Q: The target is a bacterial anaerobic regulatory protein, a transcriptional regulator of the CRP/FNR family: MDKLLLQKLFPGFENELYEEMLQHGVTRYVKEGETLLRVGQHIRSVILIIEGVVKLYREDDEGNEFFIYHLNAGQACSLSMVCAYKQETSEVMAKAITNATLLTVPLEFMDKWLGRYKGWYEFVITSYRNRFEELLKTIDAVAFSNMDERLEFYLKKQVAQFGPILKLTHHDIASDLNSSREVISRLLKKMEAKGLVGLNRNSIEWIKKINTTA

The starting design is a 69-residue minibinder: MSKPGMTKKERIIRFLLKLFLKELEIWDRTLKKVIENLKKNGIDPEDTKEIKAERAQVKAAIKIVKKLL

Co-folded model of the target and the binder:
């Protein structure tokens, strides 16, 4: 972890803030599939993503999953940006879906930096705004779209994250959308018939539709 | 915790609204602290106008979401 990498990922911070991040932050290397946060776990640190992708999702009483959003390099977990004096617990699960590098900072510095660094509070507020927008889109998708539309929205988000060749099983997608594998398979086959995707043994290829008039 | 007769979709929406409320409450507390710090440091009230307006919007959103729950 060095200052140049932090400046690239988190531009516009004060020089002293980068130095405090290096001094007080703990680098954590995590493997693909590793659980980073469990529902009910006490939040002790601000979590910043340096490299890789972290998935936030809900797990119900039966172990079923519901995908909420991803976090990427240069982003922070807004749920970890809490006041040090309050014993906050997580409402969500978090899992690394690639090998990932995190910078974790004790919550006491969250409060200190809000008071000292304009760059920090602007980053924190922007993080909340982005999360607000993501949650609104997710609520809209669940409340007002049929499964066809939810699947298309989901696949577009996955493509934006990982590129047009998605190494996802129909079971993985069904889990993330809180649906059944059979429903998802039928809908994916429908999309393939329309030329929107290519279905392969262990992958789904997003076929970008060049549409200047749609 | 689900209510009797609640569908799977309704349970997901209720969870998302609860998560949304928690995010909004954290956002509100953060804005409050920023405003207090700027005021403590003698920053002109005009210069905090945008942050105060944002906080008012967040507080209004909290009120709306609580009605939906």
């Amino acid at each position: 972890m060095d200052k140049l990498l932090l400046q690239k990922l988190f531009p516009g911070f004060e020089n002293e803030l980068y130095e405090e991040m290096l001094q007080h932050g703990v680098t954590r290397y995590v493997k693909e599939g590793e659980t980073l946060l469990r529902v009910g776990q006490h939040i002790r640190s601000v979590i910043l993503i340096i490299e890789g992708v972290v998935k936030l999702y809900r797990e119900d009483d039966e172990g079923n999953e519901f995908f909420i959003y991803h976090l990427n390099a240069g982003q922070a977990c807004s749920l970890s940006m809490v006041c040090a004096y309050k014993q906050e617990t997580s409402e969500v699960m978090a899992k690394a879906i690639t090998n990932a590098t995190l910078l974790t900072v004790p919550l006491e510095f969250m409060d200190k930096w809000l008071g000292r660094y304009k760059g920090w509070y602007e980053f924190v507020i922007t993080s909340y705004r982005n999360r607000f927008e993501e949650l609104l889109k997710t609520i809209d998708a669940v409340a007002f779209s049929n499964m066809d539309e939810r699947l298309e929205f989901y696949l577009k988000k996955q493509v934006a994250q990982f590129g047009p060749i998605l190494k996802l099983t129909h079971h993985d997608i069904a889990s993330d959308l809180n649906s059944s594998r059979e429903v998802i398979s039928r809908l994916l086959k429908k999309m393939e018939a329309k030329g929107l995707v290519g279905l392969n043994r262990n992958s789904i290829e997003w076929i970008k539709k060049i549409n200047t008039t749609a | 915790m689900s209510k009797p007769g609640m569908t799977k979709k309704e349970r997901i929406i209720r969870f998302l609204l609860k998560l949304f409320l928690k995010e909004l409450e954290i956002w509100d507390r953060t804005l409050k602290k920023v405003i207090e710090n700027l005021k403590k440091n003698g920053i002109d009230p005009e210069d905090t106008k945008e942050i105060k307006a944002e906080r008012a919007q967040v507080k209004a959103a909290i009120k709306i979401v609580k009605k939906l729950l």

What does the site look like?

A: It is largely helical, and the binder's first helix covers most of it. That helix lies along a hydrophobic stretch of the target that includes Tyr121, Ile125, Tyr128, Phe132, Leu135, Ile139 and Val142, and forms salt bridges with the target's Glu88, Glu91 and Asp111. The second helix reaches target Tyr121 and Arg129. All structures and binding effects here are computed, and none has been tested experimentally.

Q: Binder Lys8, early in the first helix, hydrogen-bonds to target Asn178. Can I order K8P without worrying about losing binding?

A: Yes, binding is predicted to hold steady. Proline makes no lasting target contact, which suggests that the hydrogen bond contributes little. The starting sequence remains the working design.

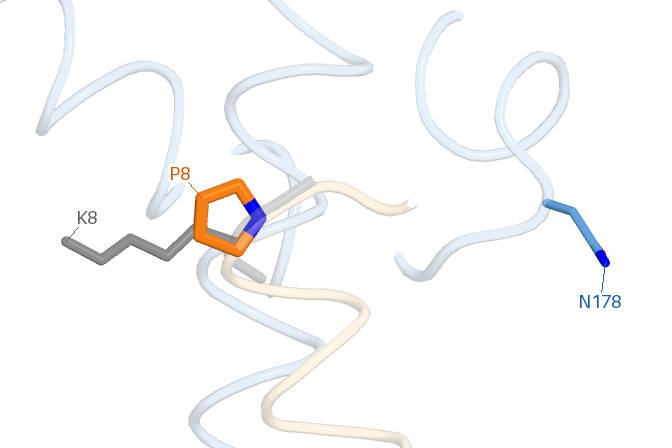
K8P is shown beside target Asn178, with the old side chain gray, the new one orange and the target blue. Here and below, any dashes link polar atoms that lie close in one sampled model; only those that persist from model to model count as bonds in the text.

Q: Ile51, in the binder's second helix, rests against target Tyr121. Is binding lower or higher after I51F?

A: Far higher, by prediction. Phenylalanine keeps the Tyr121 contact and also reaches target Ile125. It may fit this hydrophobic patch better than the beta-branched isoleucine, though the added contact need not be the whole explanation. This mutant becomes the working design.

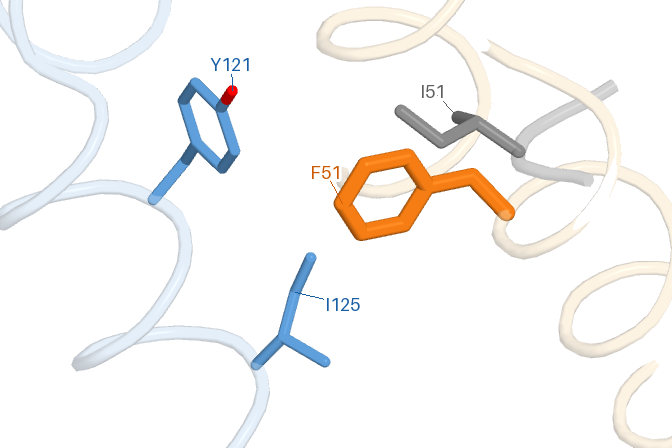
I51F is shown with target Tyr121 and Ile125.

Q: Binder Asn37, late in the first helix, lies against target Gly115. Does N37D improve or worsen binding?

A: Neither; the prediction looks neutral. The similarly sized aspartate still meets Gly115, so its charge seems tolerated, and binder Lys33 settles against target Asp111 and Leu114. The working design keeps Asn37.

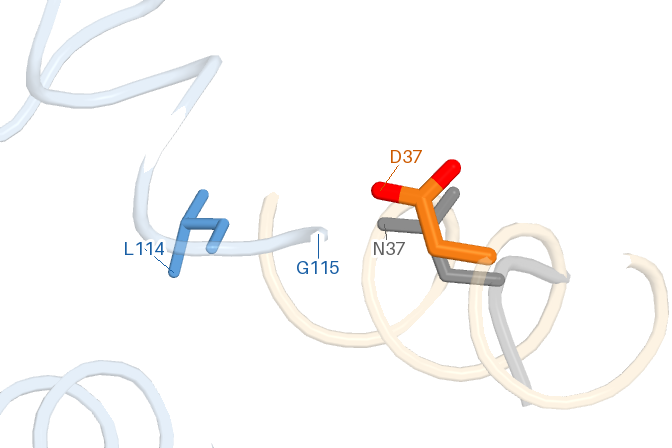
N37D is shown with target Leu114 and Gly115.

Q: Arg29, in the binder's first helix, forms a salt bridge with target Glu88 but also touches the like-charged Lys86. Which way does binding move with R29Q?

A: No change is predicted. Glutamine only grazes Lys86, and losing an attraction along with a repulsion may roughly cancel out. Arg29 stays.

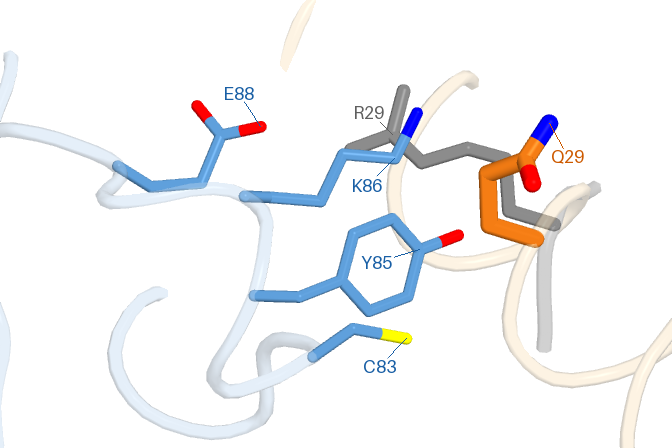
R29Q is shown with target Cys83, Tyr85, Lys86 and Glu88.

Q: Binder Phe20, midway along the first helix, sits against target Phe132, Leu135, Leu136 and Ile139. How does predicted affinity change with F20L?

A: Predicted affinity rises. Leucine gives up Leu136 but retains the other contacts. A smaller hydrophobic side chain probably fits more comfortably against this target helix than a rigid ring does. F20L joins the working design.

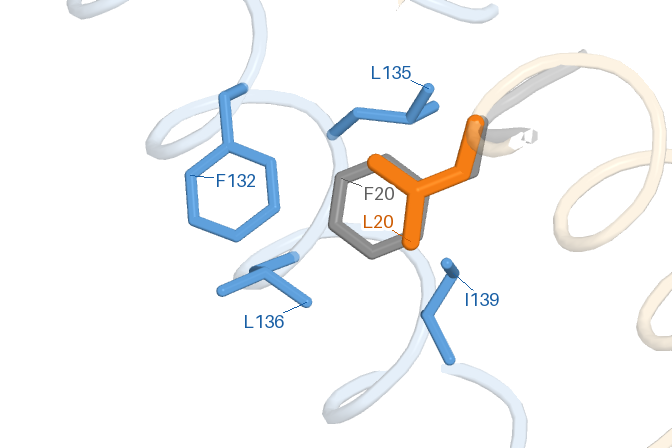
F20L is shown with target Phe132, Leu135, Leu136 and Ile139.

Q: Binder Leu20 now meets target Phe132, Leu135 and Ile139. Lys33 in the first helix and Asp47 in the second form salt bridges with target Asp111 and Lys118, respectively. Can I order L20G, K33L and D47T together without losing binding?

A: Yes, binding is expected to stay about the same. Gly20 only brushes target Phe132 and Leu135, Leu33 skims Asp111 and Leu114, and Thr47 has no stable partner. Binder Leu16 gains target Leu135, while binder Thr30 loses Ile125. The contacts don't readily explain why so much can go, and the mutations could mask one another. None is kept.

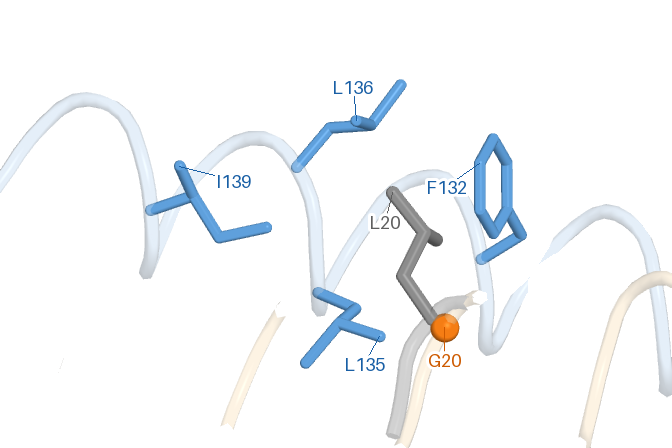
L20G is shown with target Phe132, Leu135, Leu136 and Ile139.

Q: In the binder's first helix, Glu23 hydrogen-bonds to target Tyr69 and Ser78 and touches Leu79. Binder Ile26 contacts target Val82 and Tyr128, and binder Lys33 pairs with Asp111. Is binding lower or higher after E23N, I26G and K33I together?

A: Higher, in the prediction. Asn23 keeps the bond to Ser78, lies against target Tyr128 and hydrogen-bonds to its backbone. Gly26 lightly touches target Val82, Tyr85 and Tyr128, and Ile33 rests on target Leu114. Nearby, binder Glu25 gains a backbone hydrogen bond to target Tyr85 and a salt bridge with Lys86, and binder Arg29 takes over Asp111. Binder Lys22 and Thr30 lose their hydrogen bonds to target Thr89 and Tyr128.

Shorter residues at 23 and 26 may let the helix seat better, but no single mutation can be credited. All three enter the working design.

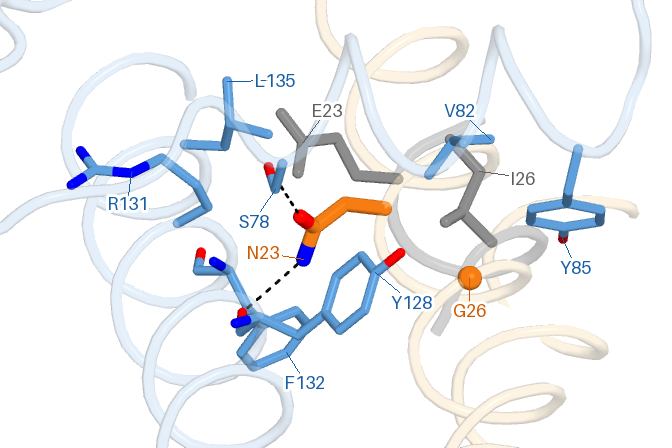
E23N and I26G are shown with target residues including Ser78, Val82, Tyr85 and Tyr128.

Q: Binder Leu24, in the first helix, touches target Phe132. Can you tell me whether L24A improves or worsens binding?

A: It looks neutral in the model. Alanine still reaches Phe132, as binder Ala61 now does. Binder Leu20 gains target Leu136, and packing against target Tyr128 shifts from binder Asn23 to Thr30. These adjustments may make up for the lost bulk. Leu24 stays.

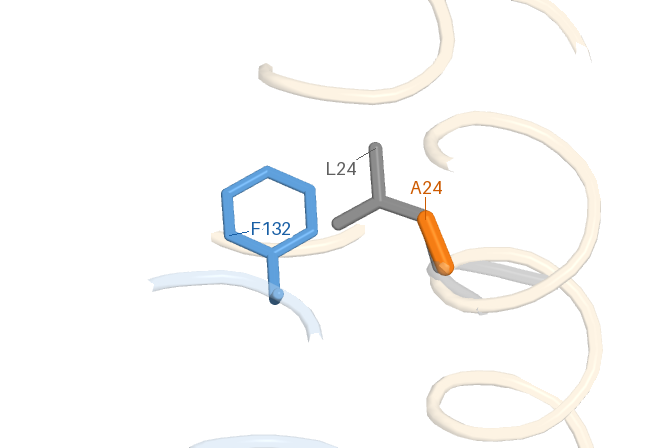
L24A is shown with target Phe132.

Q: Lys22, in the same binder helix, forms salt bridges with Glu88 and Glu91 in a target loop. In which direction does K22G move binding?

A: In neither, as computed. Glycine just grazes target Val82, and binder Phe15 picks up target Val92. The bridges may be worth little because water competes for such charges. The working design keeps Lys22.

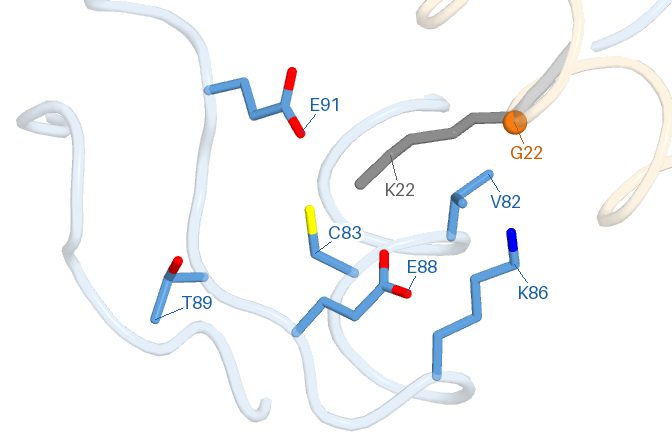
K22G is shown with target residues including Val82, Glu88 and Glu91.

Q: In the working design, Lys8 makes only glancing contact with target Asn64. What does K8E do to predicted affinity?

A: Predicted affinity holds steady. Glutamate forms a salt bridge with target Arg58 and touches Asn178, but it also approaches the target's negative Asp60, which may offset the gain. The mutation is not carried forward.

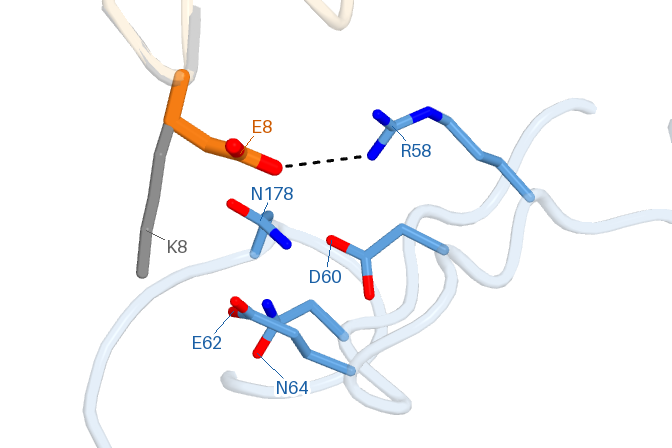
K8E is shown with target Arg58, Asp60, Glu62, Asn64 and Asn178.

Q: The neighboring binder residue, Lys9, leans on target Asn146. Is K9Q safe to order?

A: Yes, predicted binding is essentially unchanged. Glutamine hydrogen-bonds to the backbone of target Val142, apparently trading one modest contact for another. Lys9 stays.

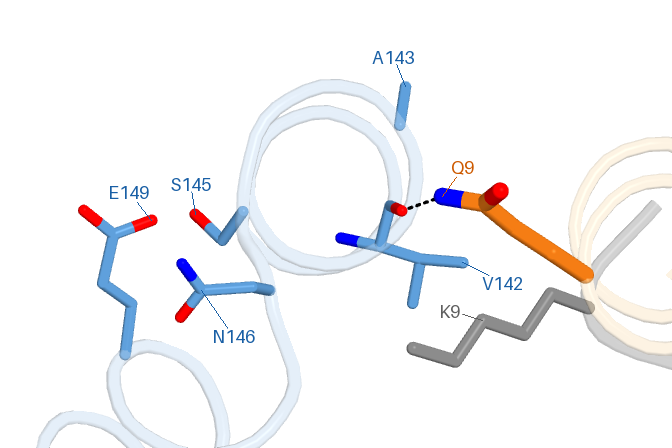
K9Q is shown with target residues including Val142 and Asn146.

Q: Binder Phe51 lies against target Tyr121 and Ile125. Is binding lower or higher after F51L?

A: Neither; it is predicted to be about the same. Leucine only brushes Ile125, so the ring seems unnecessary, and the contacts don't explain why leucine does as well where isoleucine did much worse. Leucine's greater ease in a helix is one possibility. Phe51 remains.

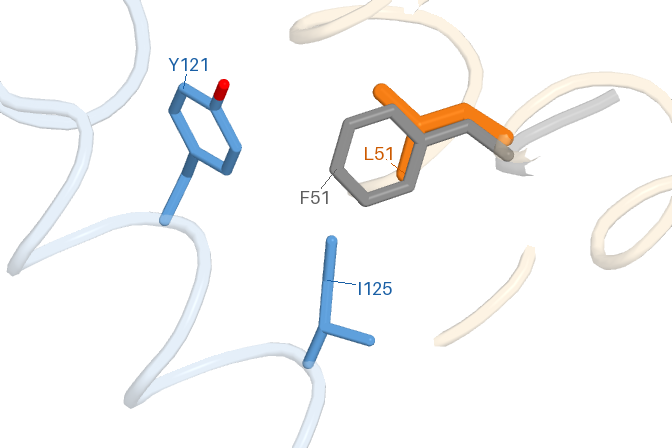
F51L is shown with target Tyr121 and Ile125.

Q: Binder Lys9 contacts target Asn146, binder Leu20 meets Phe132 and Leu135, and binder Gly26 skims Val82, Tyr85 and Tyr128. Does combining K9A, L20Y and G26V improve or worsen binding?

A: It worsens predicted binding greatly. Ala9 and Tyr20 keep the same partners, while Val26 presses against target Val82, Tyr85, Lys86 and Tyr128. Binder Phe15 and Lys22 gain contacts, but Phe15 and Leu19 both lose target Ile68, and Leu19 also loses Leu79. Bulk at 20 or 26 may shift the helix out of place, although the mutations' effects can't be separated. The working design is unchanged.

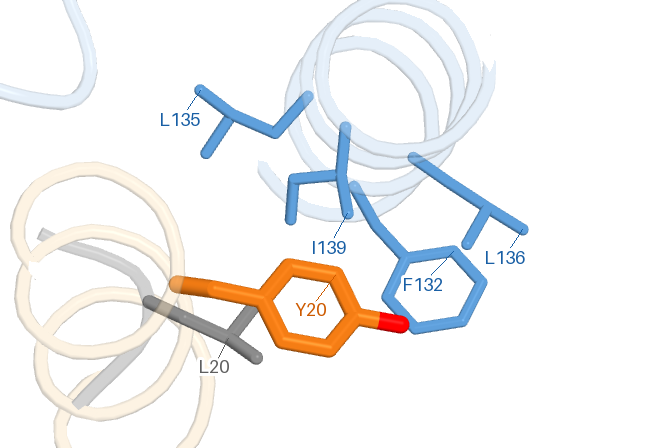
L20Y is shown with target Phe132, Leu135, Leu136 and Ile139.

Q: In the binder's first helix, Phe15 touches target Arg58, Ile68 and Glu91, and Leu24 touches target Phe132. In the second, Glu54 forms a salt bridge with target Arg129. Which way does binding go with F15H, L24Y and E54I?

A: Downward: modeled binding deteriorates. His15 keeps Arg58 and Glu91 but loses Ile68, which binder Leu16 now meets. Tyr24 stays on Phe132, and Ile54 has no persistent target contact. The lost salt bridge, crowding at 24 or weaker packing at 15 could each contribute. None is adopted.

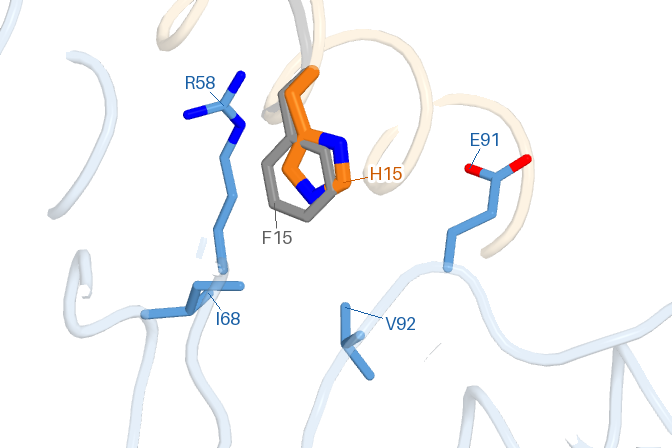
F15H is shown with target Arg58, Ile68, Glu91 and Val92.

Q: Binder Phe15 therefore still rests on target Arg58, Ile68 and Glu91. Describe the change in predicted affinity with F15D.

A: Predicted affinity stays level. Aspartate lies against Arg58 and forms a salt bridge with it, which may compensate for the ring's lost packing. Phe15 is retained.

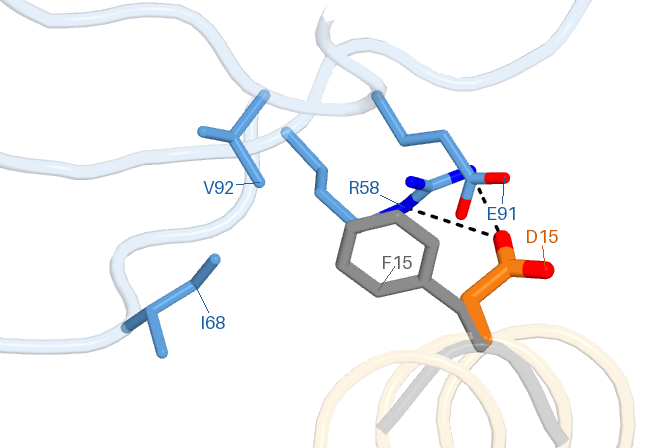
F15D is shown with target Arg58, Ile68, Glu91 and Val92.

Q: Which design ranks best overall?

A: The one carrying F20L, E23N, I26G, K33I and I51F. It is predicted to bind far better than the start, and its interface is modeled with confidence.

Its sequence is: MSKPGMTKKERIIRFLLKLLLKNLEGWDRTLKIVIENLKKNGIDPEDTKEFKAERAQVKAAIKIVKKLL

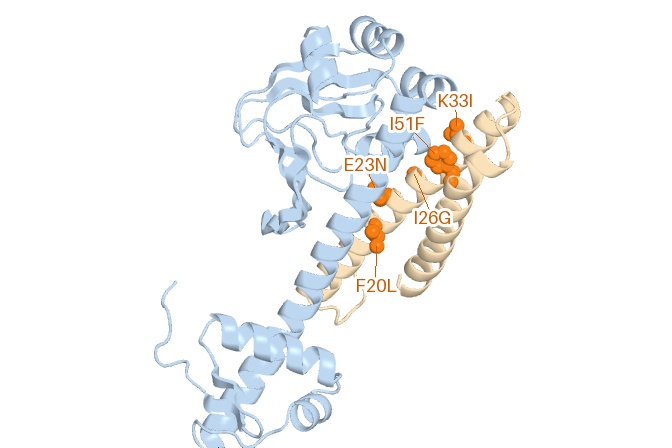
The whole final complex is shown with the target pale blue, the binder pale orange and the side chains that differ from the start as orange spheres.

Q: What does this target want from a binder?

A: The predictions favor a long helix with a hydrophobic face. Binder Ile12, Ile13, Leu16, Leu19, Leu20 and Trp27 cover the target from Val142 to Tyr128, along with Phe66 and Ile68, though of these only position 20 is varied. There, leucine is favored over phenylalanine. On the second helix, position 51 does well with phenylalanine or leucine near target Ile125. The predictions also favor, as a set, a short hydrogen-bonding residue at 23 by target Ser78, glycine at 26, and a hydrophobic residue at 33 against target Leu114.

Binder positions 8, 9, 22, 29 and 37 tolerate the single mutations tried, as do 15 with aspartate and 24 with alanine. The changes to avoid, on evidence from combined mutants only, are tyrosine at 20 with valine at 26 and alanine at 9, and tyrosine at 24 with histidine at 15 and the loss of Glu54's salt bridge to target Arg129.